# A minibinder against a Bacteroides DUF3887 domain

The binder covers a surface of a DUF3887 domain-containing protein from an unclassified Bacteroides where helices meet strands, and where nonpolar side chains lie alongside an arginine and a protruding methionine. All structures and binding effects here are computed, and none has been measured.

Target sequence: MKKLIYLSLCLLVSITTFAQTQKNEYAKSRKMLQLLMDGKGKELYMMLDTNAQKAVSAEQLNTLWSELTQLYGTCNGEGNWETTTLMEQEIQYIDLKFSSTPLRFLTAFDKDGRANTLRFIPAPVTPTK

Starting binder, 80 residues: MIEELEKLLKKYLDPEIVEKFIEAVKKRGVSDKDIEYYIEQTKEMAELFKKAIKNGKKVDIKKFFYFFLSFDYYYLENKN

Here is the predicted structure of the unmutated complex.
Amino acid sequence: MKKLIYLSLCLLVSITTFAQTQKNEYAKSRKMLQLLMDGKGKELYMMLDTNAQKAVSAEQLNTLWSELTQLYGTCNGEGNWETTTLMEQEIQYIDLKFSSTPLRFLTAFDKDGRANTLRFIPAPVTPTK
Amino acid sequence: MIEELEKLLKKYLDPEIVEKFIEAVKKRGVSDKDIEYYIEQTKEMAELFKKAIKNGKKVDIKKFFYFFLSFDYYYLENKN
């Protein structure tokens, strides 16, 4: 009887763990976007790997969101997180509906789970190729 | 294709910065498909900046391109 209960609990934990992992696939990318939107450049900088930290400063990250907002208006909506490959690197991205134009926010992570990419590009108004 | 990318980036960035980036692209063996994508995205981003300027916004185009290019440069330099 106890073995059957254990097997049932293990199956439930495995199912919920798998579902939670799928939900959390983009958790780091989502956190990066939230920190950027909140102007928390120091916290975002600490998510970067050491090479990416050479590319930007915390001060630049503090102001990036407000600069994009000044250029393209308020962001009024978000798409879904998606994955693609570019330059042999897995990219996690989301389309952001800035009022004057949609932008795509891209992140990528190294094998240690630290970010090595942070980029905005135009989001397509037609399907992405 | 890589010559087109170099010419395009030099419109907006200092030649020395672009030349270092182009060397990293060559050394890494970035595929023609990825280079073509990079060219297309750079052109589209430049048009968005030009649109903002036409709408009366102040845009430091060099600052934005340098900021985003730097991530790609350090990735390519350290993937070897």

The binder engages mainly through helices 3 and 4. Helix 3 runs past target L86, M87, I121 and P122, while helix 4 faces target A55, V56, L64, L118 and R119. Each mutant is built on and compared with the incumbent, the best design so far. Every mutant combines several changes, so the contribution of any one is an inference.

## The aromatic face of helix 4

Mutant R28K+K51S+F64H+Y74F underperforms the starting design by a wide margin in silico. Binder F64 rests against target L64 and L71, whereas the more polar histidine only grazes L71. F74 keeps the tyrosine's contacts with target N51, K54 and A55, and K28 and S51 have no steady partner. Binder Y38 also loses its packing against target R119, and binder F71 against target L48.

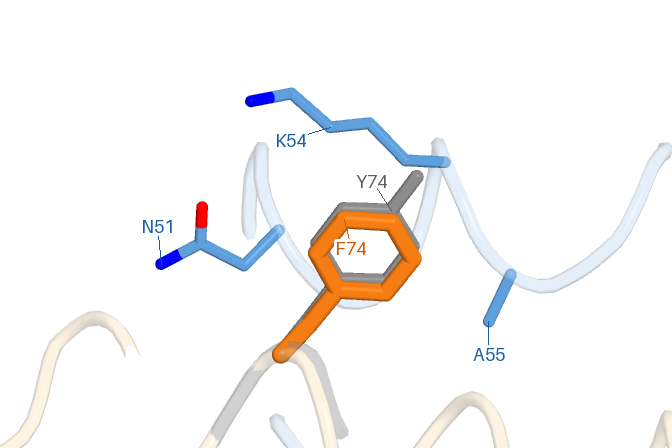
Y74F beside target N51, K54 and A55, with the old side chain in gray, the new one in orange and target residues in blue. The close-ups each come from a single predicted structure, whose polar contacts are dashed; the text counts only contacts that most of the models share.

With R28N+F64S+F68N+D72L, the modelled interaction gets much stronger, and this mutant becomes the incumbent. Binder F68 lay against target R119 and F120; the smaller, polar N68 instead makes a backbone hydrogen bond with R119. L72 gives up a salt bridge to R119 but offers target M87 a nonpolar neighbor. N28 and S64 make no steady contact, so the lost packing at position 64 is unlikely to explain the previous result by itself.

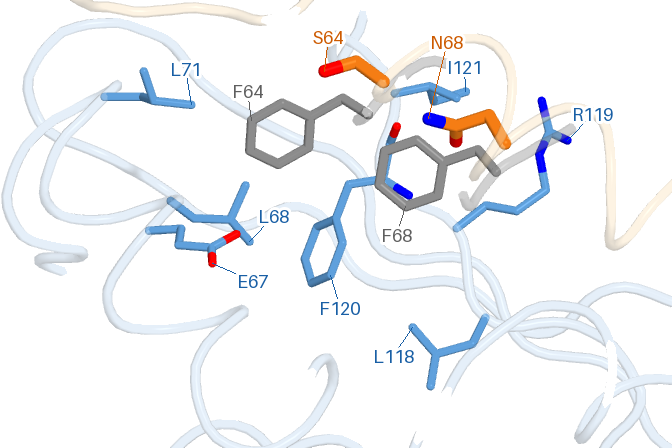
F68N and F64S near target L71, R119 and F120.

F67W+N68F+Y73L is expected to be a far weaker binder, and the model cannot place it reliably. It enlarges binder F67, which sits among target V56, L64 and L118, and replaces the hydrogen-bonding N68 with a ring. Crowding is plausible but cannot be confirmed. Binder Y73 had no steady contact to lose.

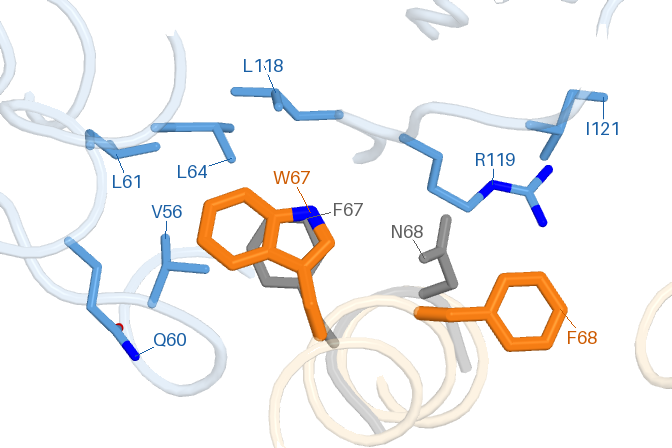
F67W and N68F with target V56, L64, L118 and R119.

## The proline patch and the strand surface

The modelled interaction gets much weaker with L48Y+L72Q+K79I. Binder Y48 touches the same target residues as the leucine, Y72, T101 and P122. Q72 stays against target M87 and adds a hydrogen bond to R119, while I79 forfeits the salt bridge to target E88. That lost charge pair and a more polar neighbor for M87 may both contribute.

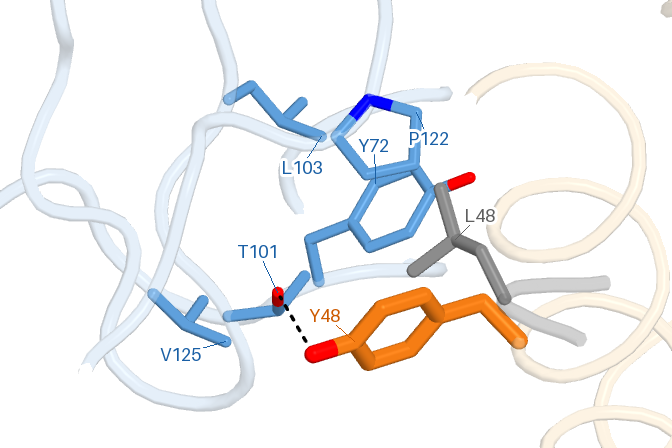
L48Y beside target Y72, T101 and P122.

K58F+F67M+F71D also falls far below the incumbent in silico, with no dependable binding pose. Binder F71 occupies a pocket formed by target A52, A55, V56, T117, L118 and R119, where aspartate would put a charge in place of a broad nonpolar surface. Methionine removes the neighboring ring at binder position 67. Binder K58 only brushed target L71.

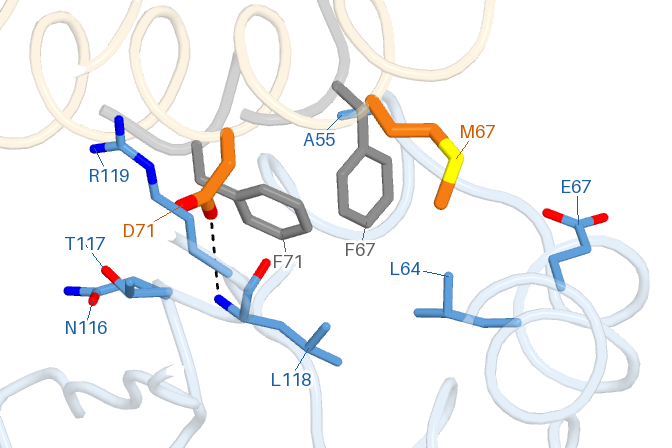
F71D and F67M with target A55, L64, T117 and L118.

K10Y+Q41E+F49H outperforms the incumbent in silico and replaces it. Binder Q41 hydrogen-bonded to target R119; the similarly shaped glutamate forms a salt bridge there and still packs against target I121. This charge pairing is the likeliest source of the gain, since binder position 10 has no steady contact and position 49 only skims target Y72, both before and after.

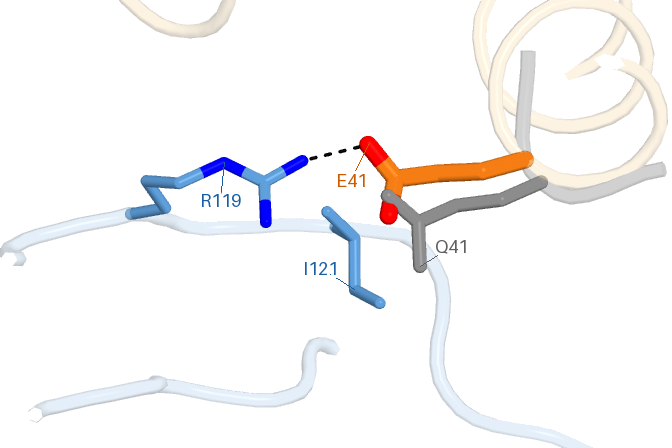
Q41E beside target R119 and I121.

Y38F+L48Y+K79R is expected to be a weaker binder. Binder Y48 gains packing and a backbone hydrogen bond at target L71, but leaves the leucine's partners L103 and P122, and binder M45 loses target I121. F38 adds contact with target L86, and R79 keeps the salt bridge to target E88 while bonding to the M87 backbone. These additions apparently fail to offset the loosened nonpolar patch.

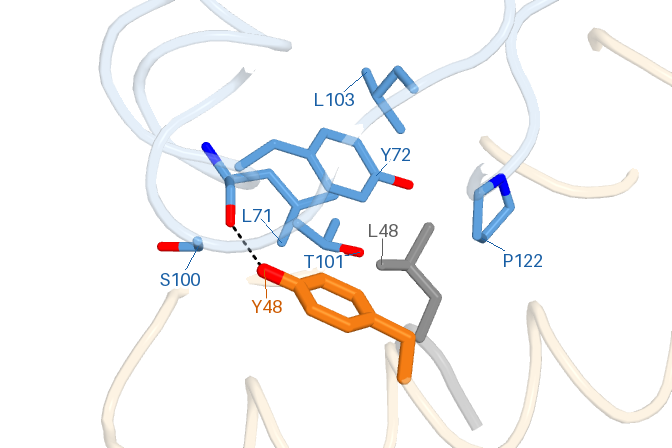
L48Y among target L71, Y72, T101, L103 and P122.

D34A+L48K+F67W underperforms heavily in silico. Binder A34 loses the aspartate's hydrogen bond to the target M87 backbone and most of its packing. K48 brings a charge to a largely nonpolar patch and no longer reaches target Y72 or L103. W67 extends to target Q60 and L61 and bonds to the L118 backbone, so tryptophan can be accommodated, though its extra contacts do not rescue this combination.

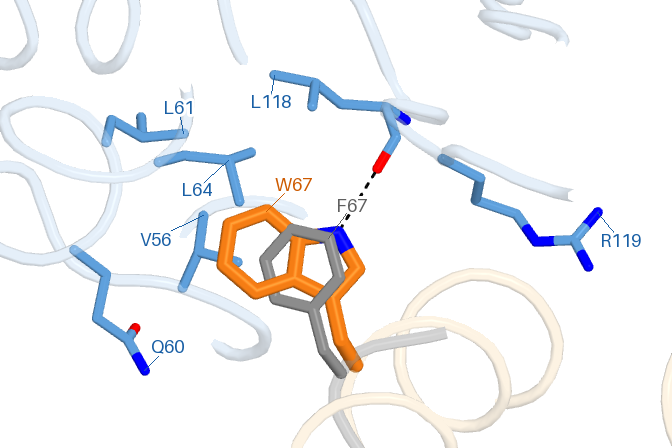
F67W among target V56, Q60, L61, L64 and L118.

## The central pocket and the interface rim

For H49M+N68Y+F71V, the modelled interaction gets much weaker and the pose is uncertain. Binder N68 was hydrogen-bonding to target R119 and the F120 backbone, an arrangement that tyrosine is probably too long to reproduce. Valine keeps binder position 71 nonpolar but would fill much less of the pocket. Binder H49 made only marginal contact.

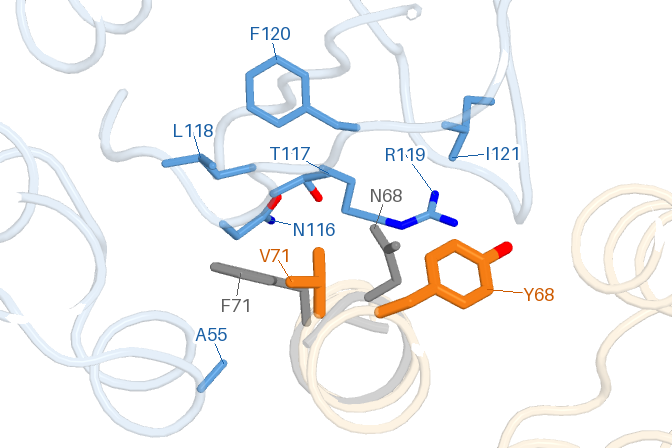
F71V and N68Y, laid onto the incumbent's pose, near target T117, L118, R119 and F120.

I35V+A52L+N78G performs about as well as the incumbent in silico and is not carried forward. Binder L52 packs against target Y72, which alanine hardly reached, while G78 gives up a hydrogen bond to target N51 and binder L48 loses target L103. Position 35 has no steady contact. The gains and losses may cancel, or each may be minor.

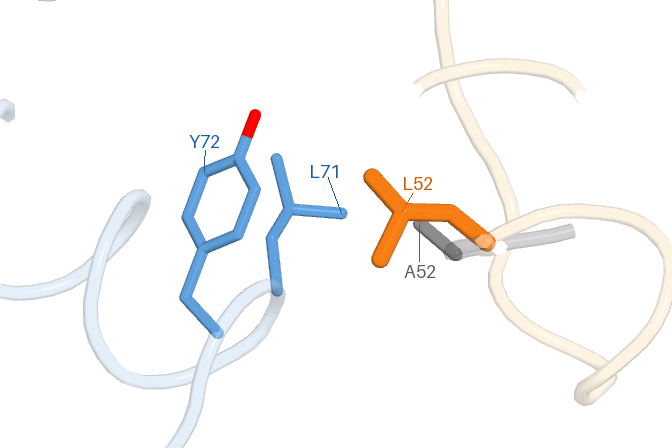
A52L beside target L71 and Y72.

Y37Q+Y38L+E44A is expected to be a stronger binder and takes over as the incumbent. Binder Q37 still rests on target L86 and A44 on target P122, while L38 has less contact with target M87 than the tyrosine did. Binder Y75 now packs against M87. Smaller side chains on helix 3 may let the surfaces settle together, but the contacts offer no clear explanation.

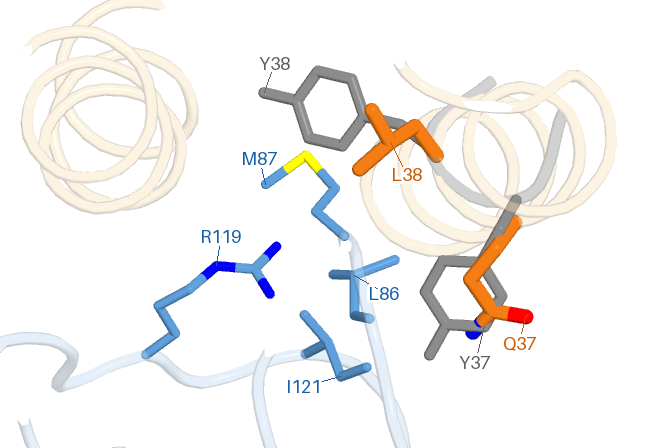
Y37Q and Y38L near target L86, M87, R119 and I121.

The modelled interaction gets far weaker with D34M+L48Y+N78Q. Binder Y48 retains only target T101, losing Y72, L103 and P122. M34 packs against target L86 and M87 but cannot supply the aspartate's hydrogen bond, while Q78 preserves the bond to target N51. Binder V30, Q37 and K51 also lose contacts, suggesting a shift along helix 3.

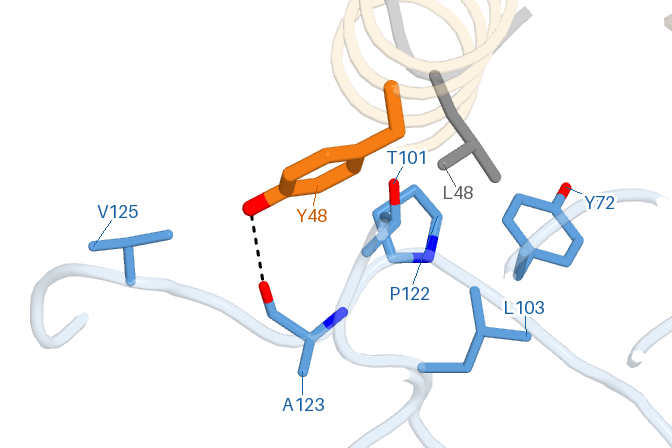
L48Y with target Y72, T101, L103 and P122.

## Helix 4 and the surrounding scaffold

E41P+F67L+F71T+L76F underperforms severely in silico and yields no trustworthy pose. Proline removes the binder's salt bridge to target R119 and may distort helix 3. L67 and T71 shrink both central phenylalanines, and F76 puts a larger residue where leucine met target M87. Any of these could be responsible.

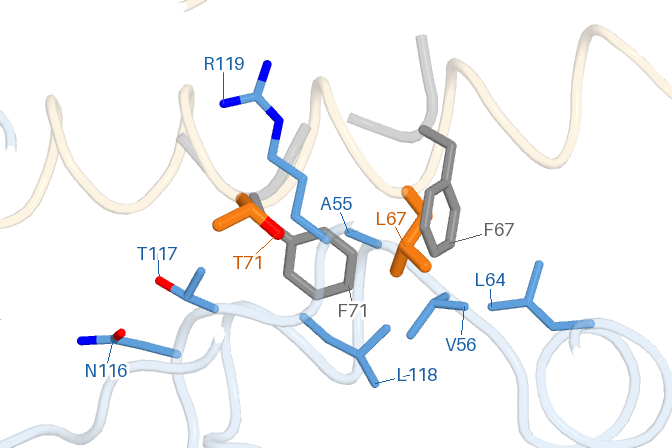
F71T and F67L with target A55, V56, L64 and L118.

K57Y+F71Y+L72M+L76F is likewise expected to bind far more weakly, and its placement is unresolved. Binder Y71 keeps the ring but adds a hydroxyl that the pocket may not accept. Y57 replaces a lysine that bonded to the target Q70 backbone, and M72 and F76 alter the leucines against target M87, so the hydroxyl cannot be singled out.

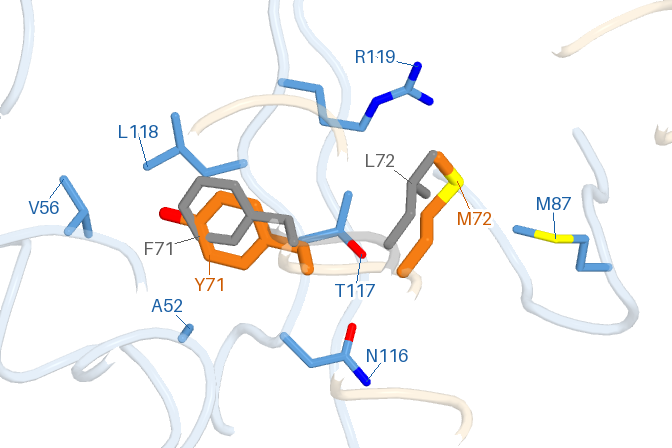
F71Y and L72M with target A52, V56, M87 and R119.

With S64Y+F67R+L72D, the modelled interaction gets weaker. Binder R67 keeps target V56 but loses L64 and L118, as might be expected of a charged group at a nonpolar site. D72 restores its original salt bridge to target R119, while binder N68 loses its hydrogen bonds to that arginine. Y64 bonds to target E67 and packs against L71, evidently without making up the difference.

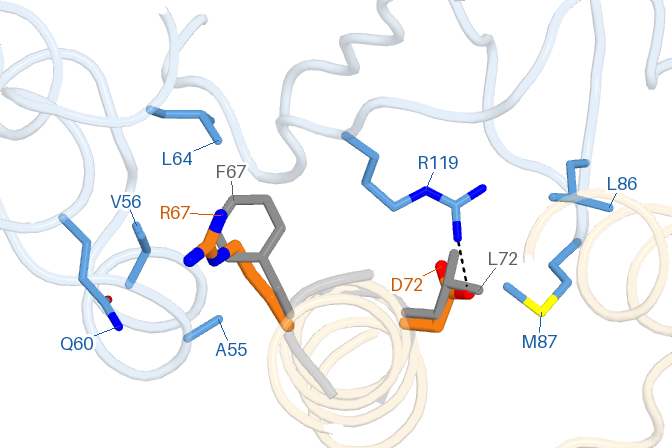
F67R and L72D with target V56, L64, M87 and R119.

I2V+E19D+A24L leaves the modelled interaction essentially unchanged, and the incumbent stays. These positions lie in binder helices 1 and 2 and have no steady target contact in either form, consistent with the neutral result.

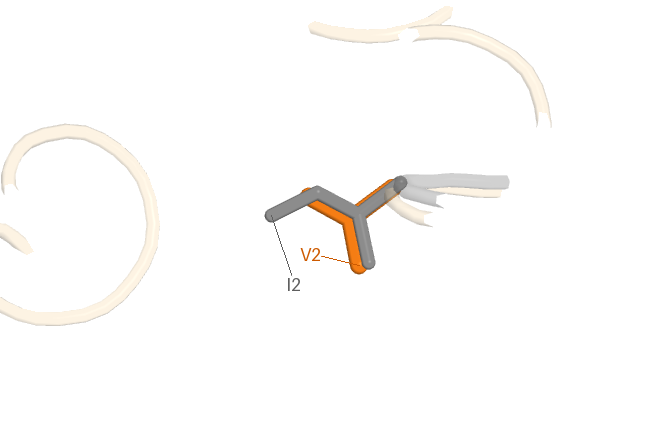
I2V, with no target residue close enough to be drawn.

M45W+N68W+Y75K is expected to be a much weaker binder. Binder W45 keeps target I121 and P122, adds Y72, and both packs against and hydrogen-bonds to F120. W68, however, loses the asparagine's hydrogen bonds and makes only glancing contact. K75 bonds to target Q89 but gives up the tyrosine's packing and its bond to the M87 backbone. Binder L48 and F67 also lose partners, suggesting that the added bulk disturbs the fit.

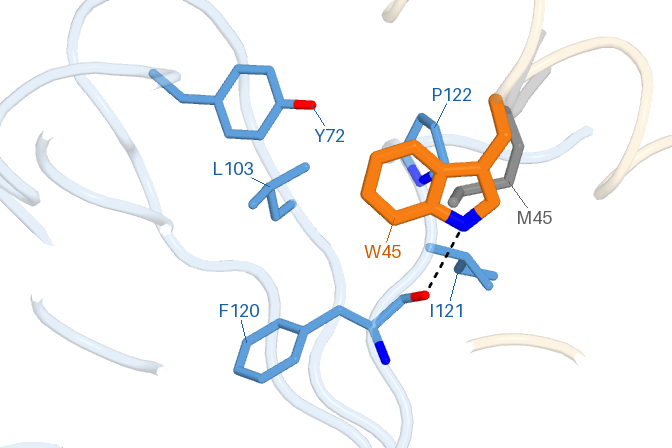
M45W among target Y72, F120, I121 and P122.

## What the target wants from a binder

The best design is the Y37Q+Y38L+E44A mutant, which also carries R28N+F64S+F68N+D72L and K10Y+Q41E+F49H. It far outperforms the starting design in silico, and its interface is predicted with confidence.

Final binder: MIEELEKLLYKYLDPEIVEKFIEAVKKNGVSDKDIEQLIEETKAMAELHKKAIKNGKKVDIKKSFYFNLSFLYYYLENKN

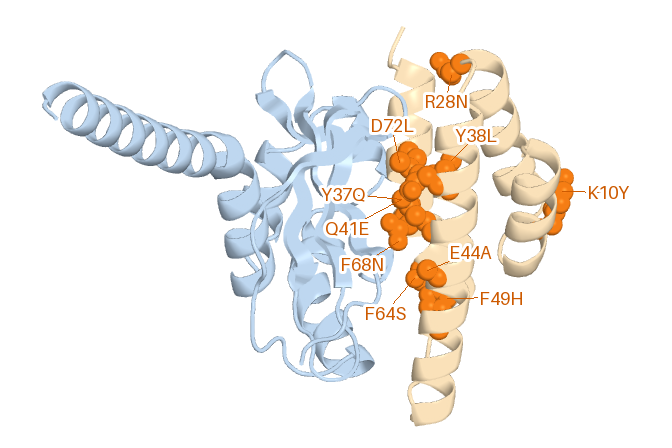
The final complex, with the target in pale blue, the binder in pale orange and side chains that differ from the start as orange spheres.

The predictions favor a nonpolar core in which binder F67 and F71 cover target V56 and L118, with M45 and L48 on the patch around target P122. Every mutant that replaces F67, F71 or L48 underperforms, although always alongside other changes.

Around target R119, they favor an acidic side chain at binder position 41, a small hydrogen-bonding asparagine at 68 and a nonpolar leucine at 72, which also covers target M87. Binder D34 and Y75 bond to the M87 backbone, L76 packs against that methionine, and K79 pairs with target E88. On the rim, smaller residues at binder positions 37, 38 and 44 are favored as a group, and position 64 needs no ring.

The predictions argue against tyrosine or lysine at binder position 48, an aromatic at 68, charge at 67 or 71, and a smaller or hydroxyl-bearing residue at 71. They also give little reason to add contacts at the rim if doing so costs the core its close nonpolar fit.